The surface that this binder covers on a putative gamma-glutamylcyclotransferase centres on the edge of a beta strand, with a short helix and several loops beside it. The binder is a minibinder of 69 residues.

Target sequence: MEPHTVFVYGTLMPGERNAHVAAQGGVFRAAPATLGGFRLLHLAPEGYPGIVRGRPEDRVRGYALTYEASAWAQARPWLDALEGVDEVPPLYTRERVRLTLGTGAECAAWTYVYARLDRLAGPGVRELPGGDWRAVRGRARRGPDER

Starting binder sequence: NSYEIRVLDIGNDYVIHVADDTGEEYMLIVPKDSSKESFEKLDSILRMFADGEIDGDQLFKLLNAFKAQ

A model of the two together, with the target as the first chain:
């Protein structure tokens, strides 16, 4: 069964600069969530984060955005476009994961994993402490090229 | 019991952001050129939530029904 939930951890989170893109397809409910097994990286000068697989104890903090089925079908193309899923090579890939919600319950979801490995070998890449995008307030850049 | 409603103007649309005290949030976009009747219906839904007449699950369902029209 395809999930209608997406885990977001950066500019798509409620209150962040791209949150409205997630609402283009319809109404969503957002709840705090944690994704295990991934590391959260920041890319300068781009000014946006990406996640990559890491050790089992690694954690990323973010939000589970949940849609009804028809709303998800309409939201997904907007999210894929923002995340450059169809670029060559892809900027991010949409992958299936399991989240831990604030209640402790687990939830299947989609998320966007950074895909340009050669960029990660380049300058300006650092791991964010605690897997928490909001720990770097004031570093985010705004504009069409920012994610 | 407690809640917050924010309205952001993004040009042709309003972004409605509802947050409750549990940390759950709800977001939708409403075109500025929506009918007066549509805005009145939305206002009624949000007031029911604010007054405690409906909970977050009911709010989510009603907002989805509102957008489906």
């Amino acid at each position: 069964m395809e999930p209608h939930t997406v885990f977001v951890y950066g500019t798509l989170m409620p209150g962040e600069r791209n949150a409205h893109v997630a609402a283009q397809g319809g109404v969503f409910r957002a709840a705090p969530a944690t994704l295990g097994g991934f590391r959260l990286l920041h890319l300068a000068p781009e000014g946006y984060p990406g996640i990559v697989r890491g050790r089992p104890e690694d954690r990323v903090r973010g939000y589970a955005l949940t849609y009804e089925a028809s709303a998800w079908a309409q939201a997904r193309p907007w999210l894929d476009a923002l995340e450059g899923v169809d670029e060559v090579p892809p900027l991010y890939t949409r992958e299936r994961v399991r989240l831990t919600l604030g209640t402790g319950a687990e939830c299947a979801a989609w998320t966007y994993v950074y895909a340009r490995l050669d960029r990660l070998a380049g300058p300006g890449v650092r791991e964010l402490p605690g897997g928490d995008w909001r720990a770097v307030r004031g570093r985010a850049r705004r504009g069409p090229d920012e994610r | 019991n407690s809640y917050e409603i924010r309205v952001l103007d993004i040009g042709n649309d309003y972004v409605i952001h509802v947050a409750d005290d549990t940390g759950e949030e709800y977001m939708l976009i409403v075109p500025k050129d929506s009918s007066k009747e549509s805005f009145e219906k939305l206002d009624s839904i949000l007031r029911m939530f604010a007054d405690g007449e409906i909970d977050g699950d009911q709010l989510f369902k009603l907002l989805n029904a509102f957008k489906a029209q």

Every structure and outcome here is a prediction, with no measured affinity behind it.

At the start, the binder's third strand pairs with the target's strand through backbone hydrogen bonds, from binder E25 to target A30 and from binder M27 to target F28. The binder's second helix lies over target V27, R29, Y67 and E68, while binder E24 and D57 form salt bridges with R29. Each step alters the template, meaning the best design so far, and is compared with it.

What happens with L28Y, in the binder's third strand? The modelled interaction gets much weaker, and the template keeps its leucine. L28 rests against target V27, whereas the tyrosine variant cannot be placed on the target with confidence. A long, rigid ring may not fit where the leucine does, though there are no reliable new contacts to confirm this.

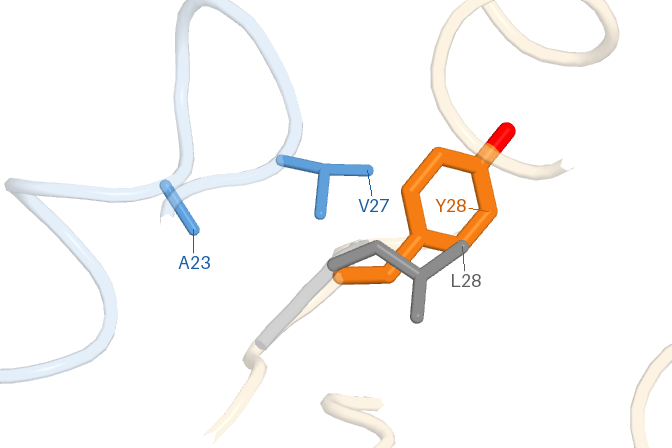
L28Y is shown near target A23 and V27, with the old side chain in gray, the new one in orange and target residues in blue. The close-ups each come from a single predicted structure, whose polar contacts are dashed; the description keeps to bonds found in a majority of the models.

How does H17Y/Y26W fare, changing the second and third strands together? It comes out behind in the prediction and is dropped. Binder H17 only grazes target P14 and G15, and tyrosine sits more fully against them, while tryptophan lies against target R29 as Y26 does. Elsewhere, binder M27 gains contact with target H20, and the backbone of binder G56 loses its hydrogen bond to R29. Added contact need not mean a better design, and neither substitution can be blamed alone.

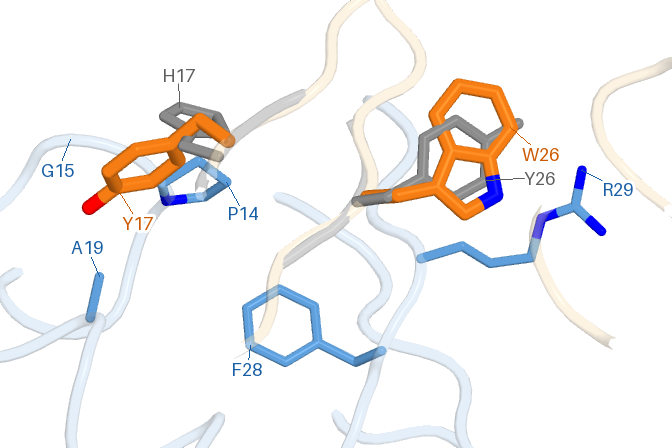
H17Y/Y26W is shown with target P14, G15, A19, F28 and R29.

What does F60W do in the second helix? It is predicted to weaken binding, so phenylalanine stays. F60 nestles among target V27, F28, R29 and Y67. Tryptophan reaches T66 and E68 as well but loses F28, which suggests that the larger ring sits differently and suits this patch less well.

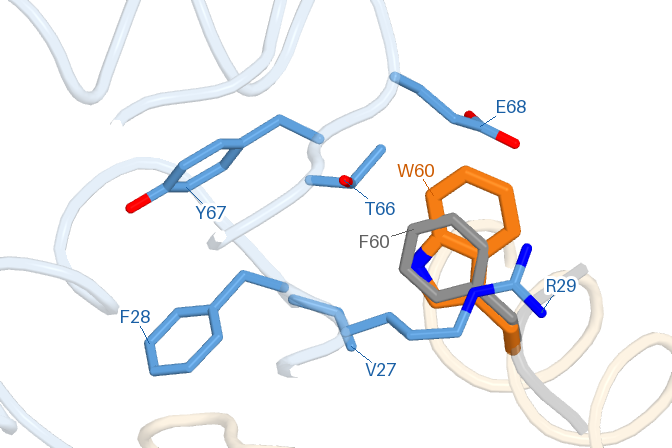
F60W appears among target V27, F28, R29, T66, Y67 and E68.

And F60L, a smaller side chain at the same position? This variant is far less likely to bind, by the model, and F60 again remains. In place of the phenylalanine's contacts with the target strand and Y67, there is no dependable arrangement of the two chains. Leucine is also hydrophobic, so the size and flat face of the phenyl ring probably matter.

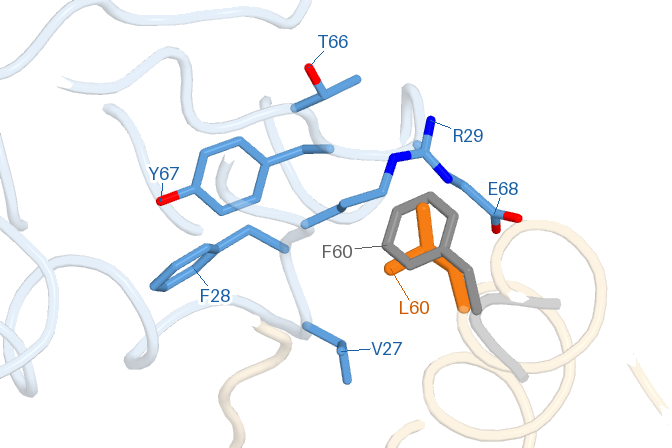
F60L is drawn with target V27, F28, R29, T66, Y67 and E68.

What follows from L62D, which puts a charge on the second helix? The modelled interaction gets stronger, and D62 enters the template. Neither residue makes lasting contact with the target, and the only change at the interface is the loss of the hydrogen bond from binder G56 to target R29. The contacts do not explain the gain.

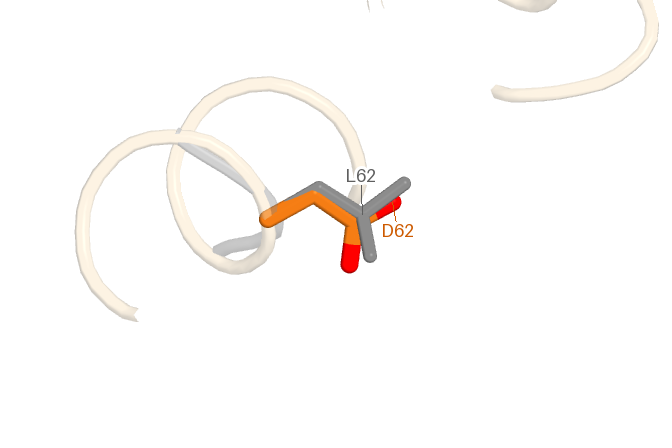
L62D is shown with no target residue close enough to draw.

Where does Y26A/F60Y leave the design? It falls far behind in the prediction and is set aside. In the template, binder Y26 and F60 both lie against target R29, with F60 also meeting V27, F28, Y67 and E68; the variant has no trustworthy placement. Alanine removes a ring beside the arginine, and tyrosine adds a hydroxyl that may be hard to accommodate. Either or both could be responsible.

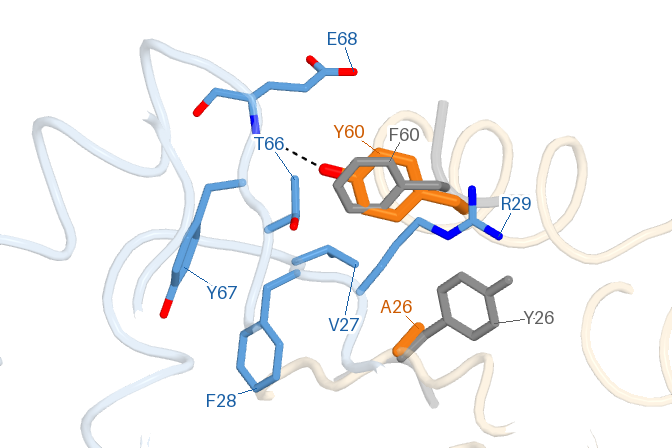
Y26A/F60Y is shown beside target V27, F28, R29, T66, Y67 and E68.

How does the third strand take M27V? The substitution is predicted to strengthen binding and is carried forward. Methionine touches target A19, A23 and F28. Valine gives up both alanines but keeps the contact and the backbone hydrogen bond with F28. Side chains branched at the beta carbon favor strands, so valine may steady the pairing while remaining hydrophobic. Both chains now have a V27.

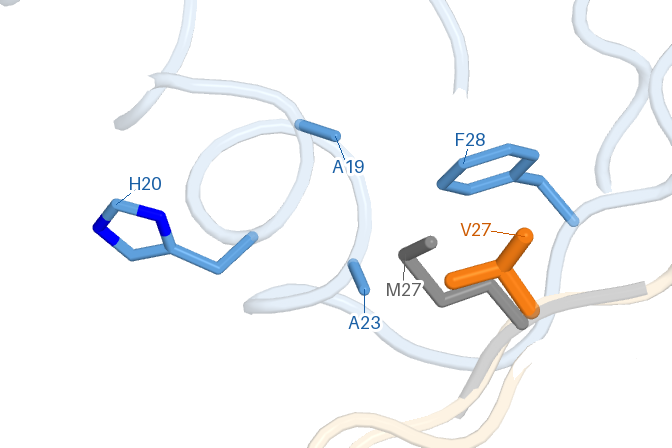
M27V appears with target A19, H20, A23 and F28.

What about E25H, on the same strand? The prediction is essentially unchanged, and the template keeps E25. Histidine, like glutamate, leans on target P14 and pairs with target A30 through its backbone. That hydrogen bond needs no particular side chain, and the negative charge appears dispensable.

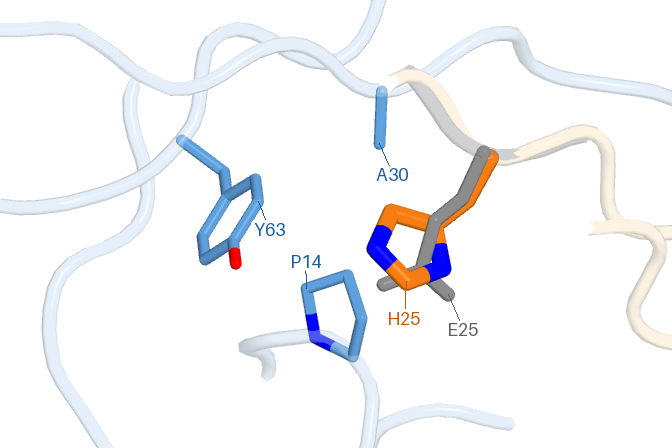
E25H is drawn next to target P14, A30 and Y63.

What is the effect of Y26R, one residue along? By the model, binding becomes much less likely, so tyrosine is retained. Y26 lies against target R29, but with arginine the binder finds no reliable position. A plausible reason is that the substitution trades an aromatic partner for R29 for a second positive charge. This fits the earlier setback involving Y26A, although that variant did not isolate the position.

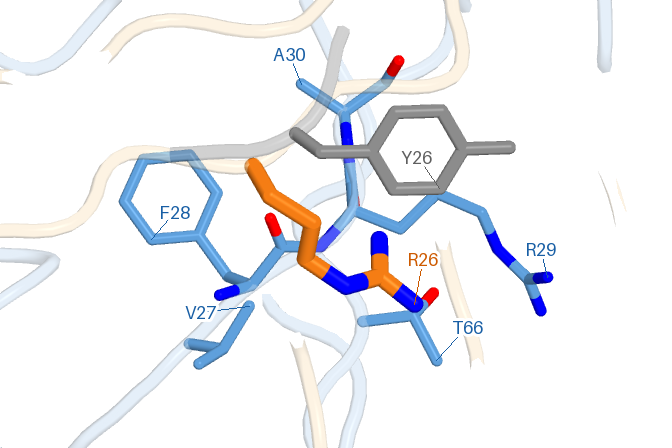
Y26R is laid onto the earlier design's pose, with target V27, F28, R29, A30 and T66.

How does E25R compare with the template? It comes out behind in the prediction and is not kept. Arginine preserves both the contact with target P14 and the backbone bond to A30, so the contacts offer no explanation. Since histidine is tolerated, the cost may come from arginine's full positive charge or its long, flexible chain.

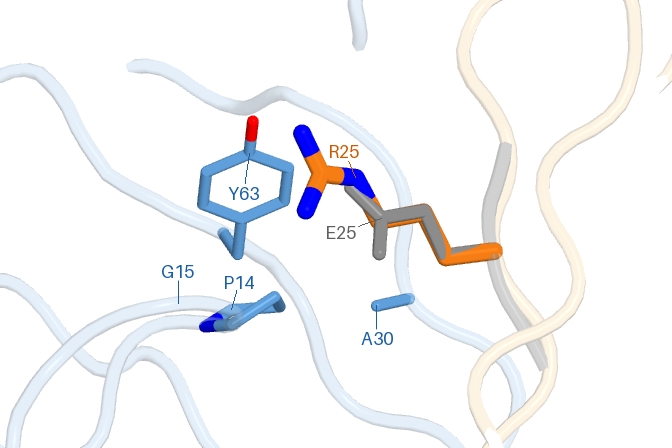
E25R is shown near target P14, G15, A30 and Y63.

What comes of E25W/N64S, in the third strand and second helix? Together they are predicted to strengthen binding, and both join the template. Tryptophan keeps the contact with target P14 and the backbone bond to A30, and also reaches target Y63. Serine still touches target E68 but lacks the asparagine's contact with target V27.

Other binder residues adjust too: V15 meets target H20, E24 regains its salt bridge with R29 and touches A31, and K67 leaves target V27. A broad ring against proline and tyrosine is an appealing explanation, but neither substitution is tested alone, so the credit belongs to the pair.

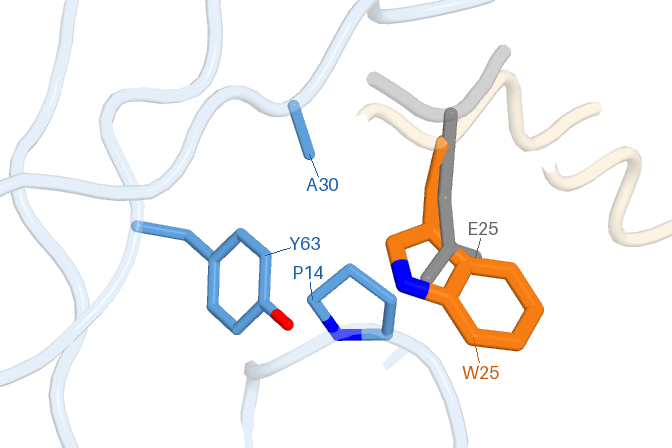
E25W appears alongside target P14, A30 and Y63.

What does I10F/L28M change, in a loop and the third strand? The modelled interaction stays about level, and the template stands. Phenylalanine meets target H20 as isoleucine does, and methionine takes over leucine's contact with target V27. Set beside L28Y, this suggests that position 28 accepts a flexible hydrophobic chain more readily than a bulky ring, though the two substitutions could offset each other.

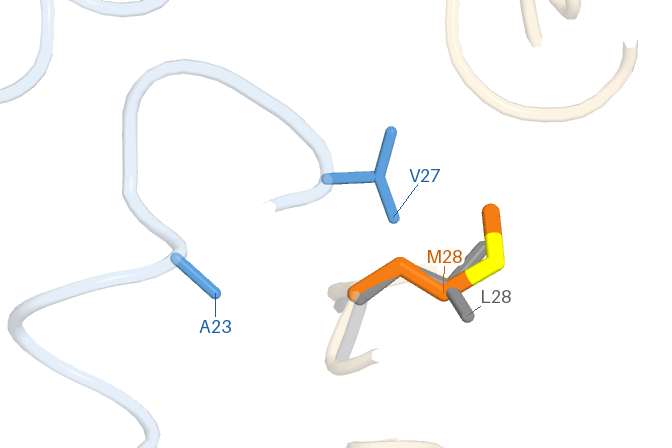
L28M is drawn with target A23 and V27.

How does K61N play out on the second helix? It makes no clear difference to predicted binding and is not adopted. Lysine only brushes target E68, and asparagine has no consistent partner. Opposite charges lying near each other seem to contribute little here.

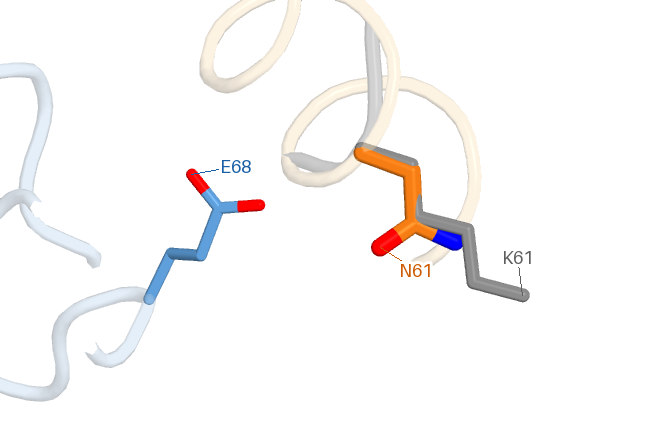
K61N is shown near target E68.

What happens when the binder's third strand carries V27H? The variant lands far behind in the prediction, leaving valine in place. Valine both touches target F28 and bonds to its backbone, while the histidine variant yields no convincing complex. A polar ring may be poorly suited to the nonpolar surroundings that valine and methionine occupy.

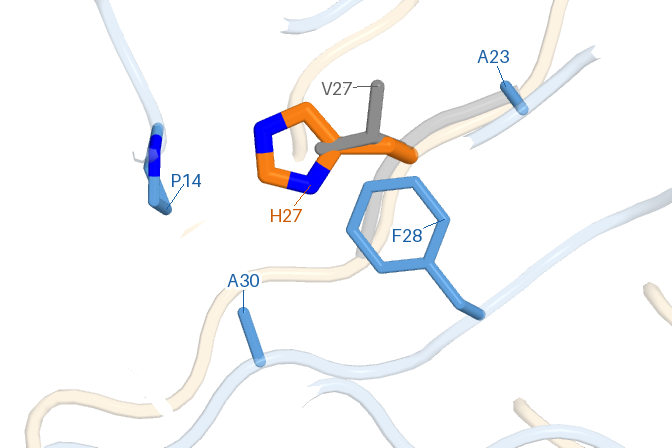
Binder V27H appears among target P14, A23, F28 and A30.

Where does I10Q, back in the loop, come out? It is about as likely to bind as the template, by the model, and I10 stays. Glutamine lies against target H20 just as isoleucine does. Branched, aromatic and polar side chains all make this contact, so the position appears permissive.

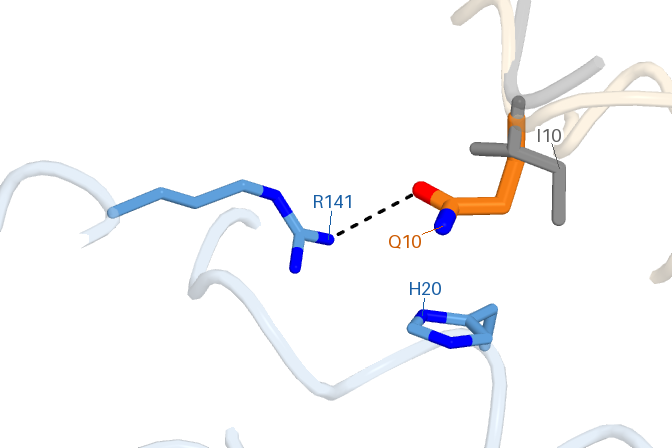
I10Q is drawn with target H20 and R141.

What does H17W bring to the second strand? It is predicted to weaken binding greatly, and histidine is kept. In the current template, H17 rests on target P14 and hydrogen bonds to the backbone of G15. Tryptophan holds on to P14 but loses that bond. The missing bond and the added bulk may both count, and a preference for a compact ring would also fit the earlier variant containing H17Y.

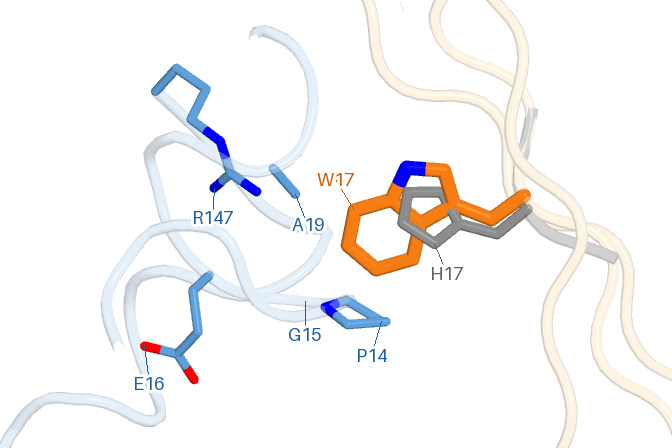
H17W is shown with target P14, G15, E16, A19 and R147.

How does the binder respond to V27Q? The modelled interaction gets far weaker, and the substitution is discarded. Valine's contact and backbone pairing with target F28 give way to an uncertain placement of the whole binder. Glutamine resembles the workable methionine in length and flexibility, so polarity is a likelier cause than size, in agreement with V27H.

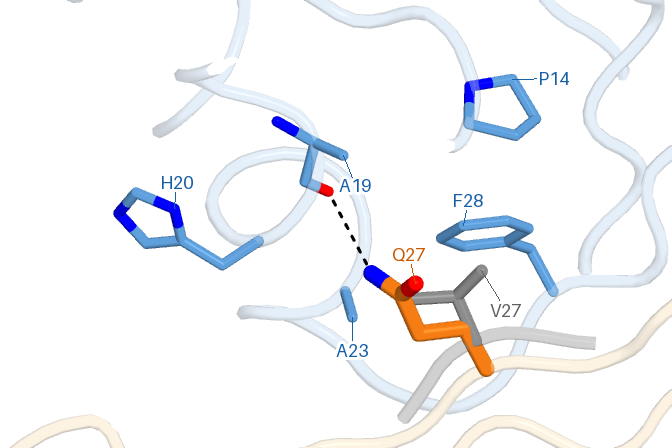
Binder V27Q appears beside target P14, A19, H20, A23 and F28.

The best design overall carries E25W/M27V/L62D/N64S. It comes out far ahead of the start in the prediction, and its interface is modelled with confidence.

Final binder sequence: NSYEIRVLDIGNDYVIHVADDTGEWYVLIVPKDSSKESFEKLDSILRMFADGEIDGDQLFKDLSAFKAQ

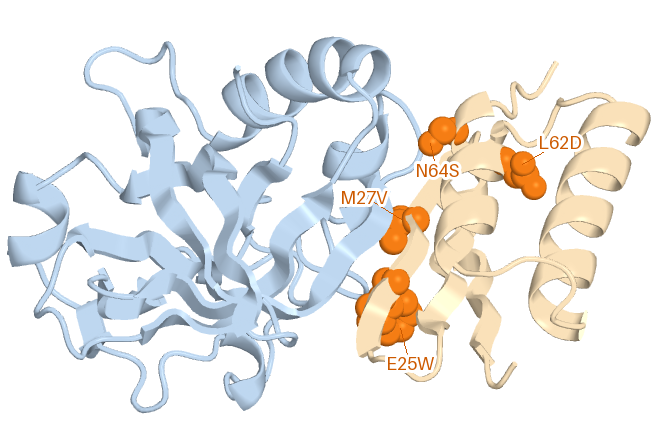
The whole final complex is shown with the target in pale blue, the binder in pale orange and the side chains that differ from the start as orange spheres.

For this target, the predictions favor a binder strand that pairs with the backbone of target F28 and A30 through binder positions 27 and 25. Position 27 does best with a small, branched hydrophobic residue. Position 25 is more adaptable, and tryptophan against target P14 and Y63 is favored when accompanied by serine at binder position 64. Around target R29, the preferred arrangement combines the binder's aromatic Y26 and F60 with its acidic E24 and D57, although those acids are never varied.

Binder L28 and L63 give target V27 aliphatic partners, binder I29 covers the target helix, and binder H17 suits the loop at target P14 and G15. Binder positions 10 and 61 appear to leave room for choice, and aspartate is preferred to leucine at 62 without any direct contact. On the binder, the predictions argue against polar residues at 27, arginine at 25 or 26, tyrosine at 28, tryptophan at 17, and either leucine or tryptophan in place of the phenylalanine at 60.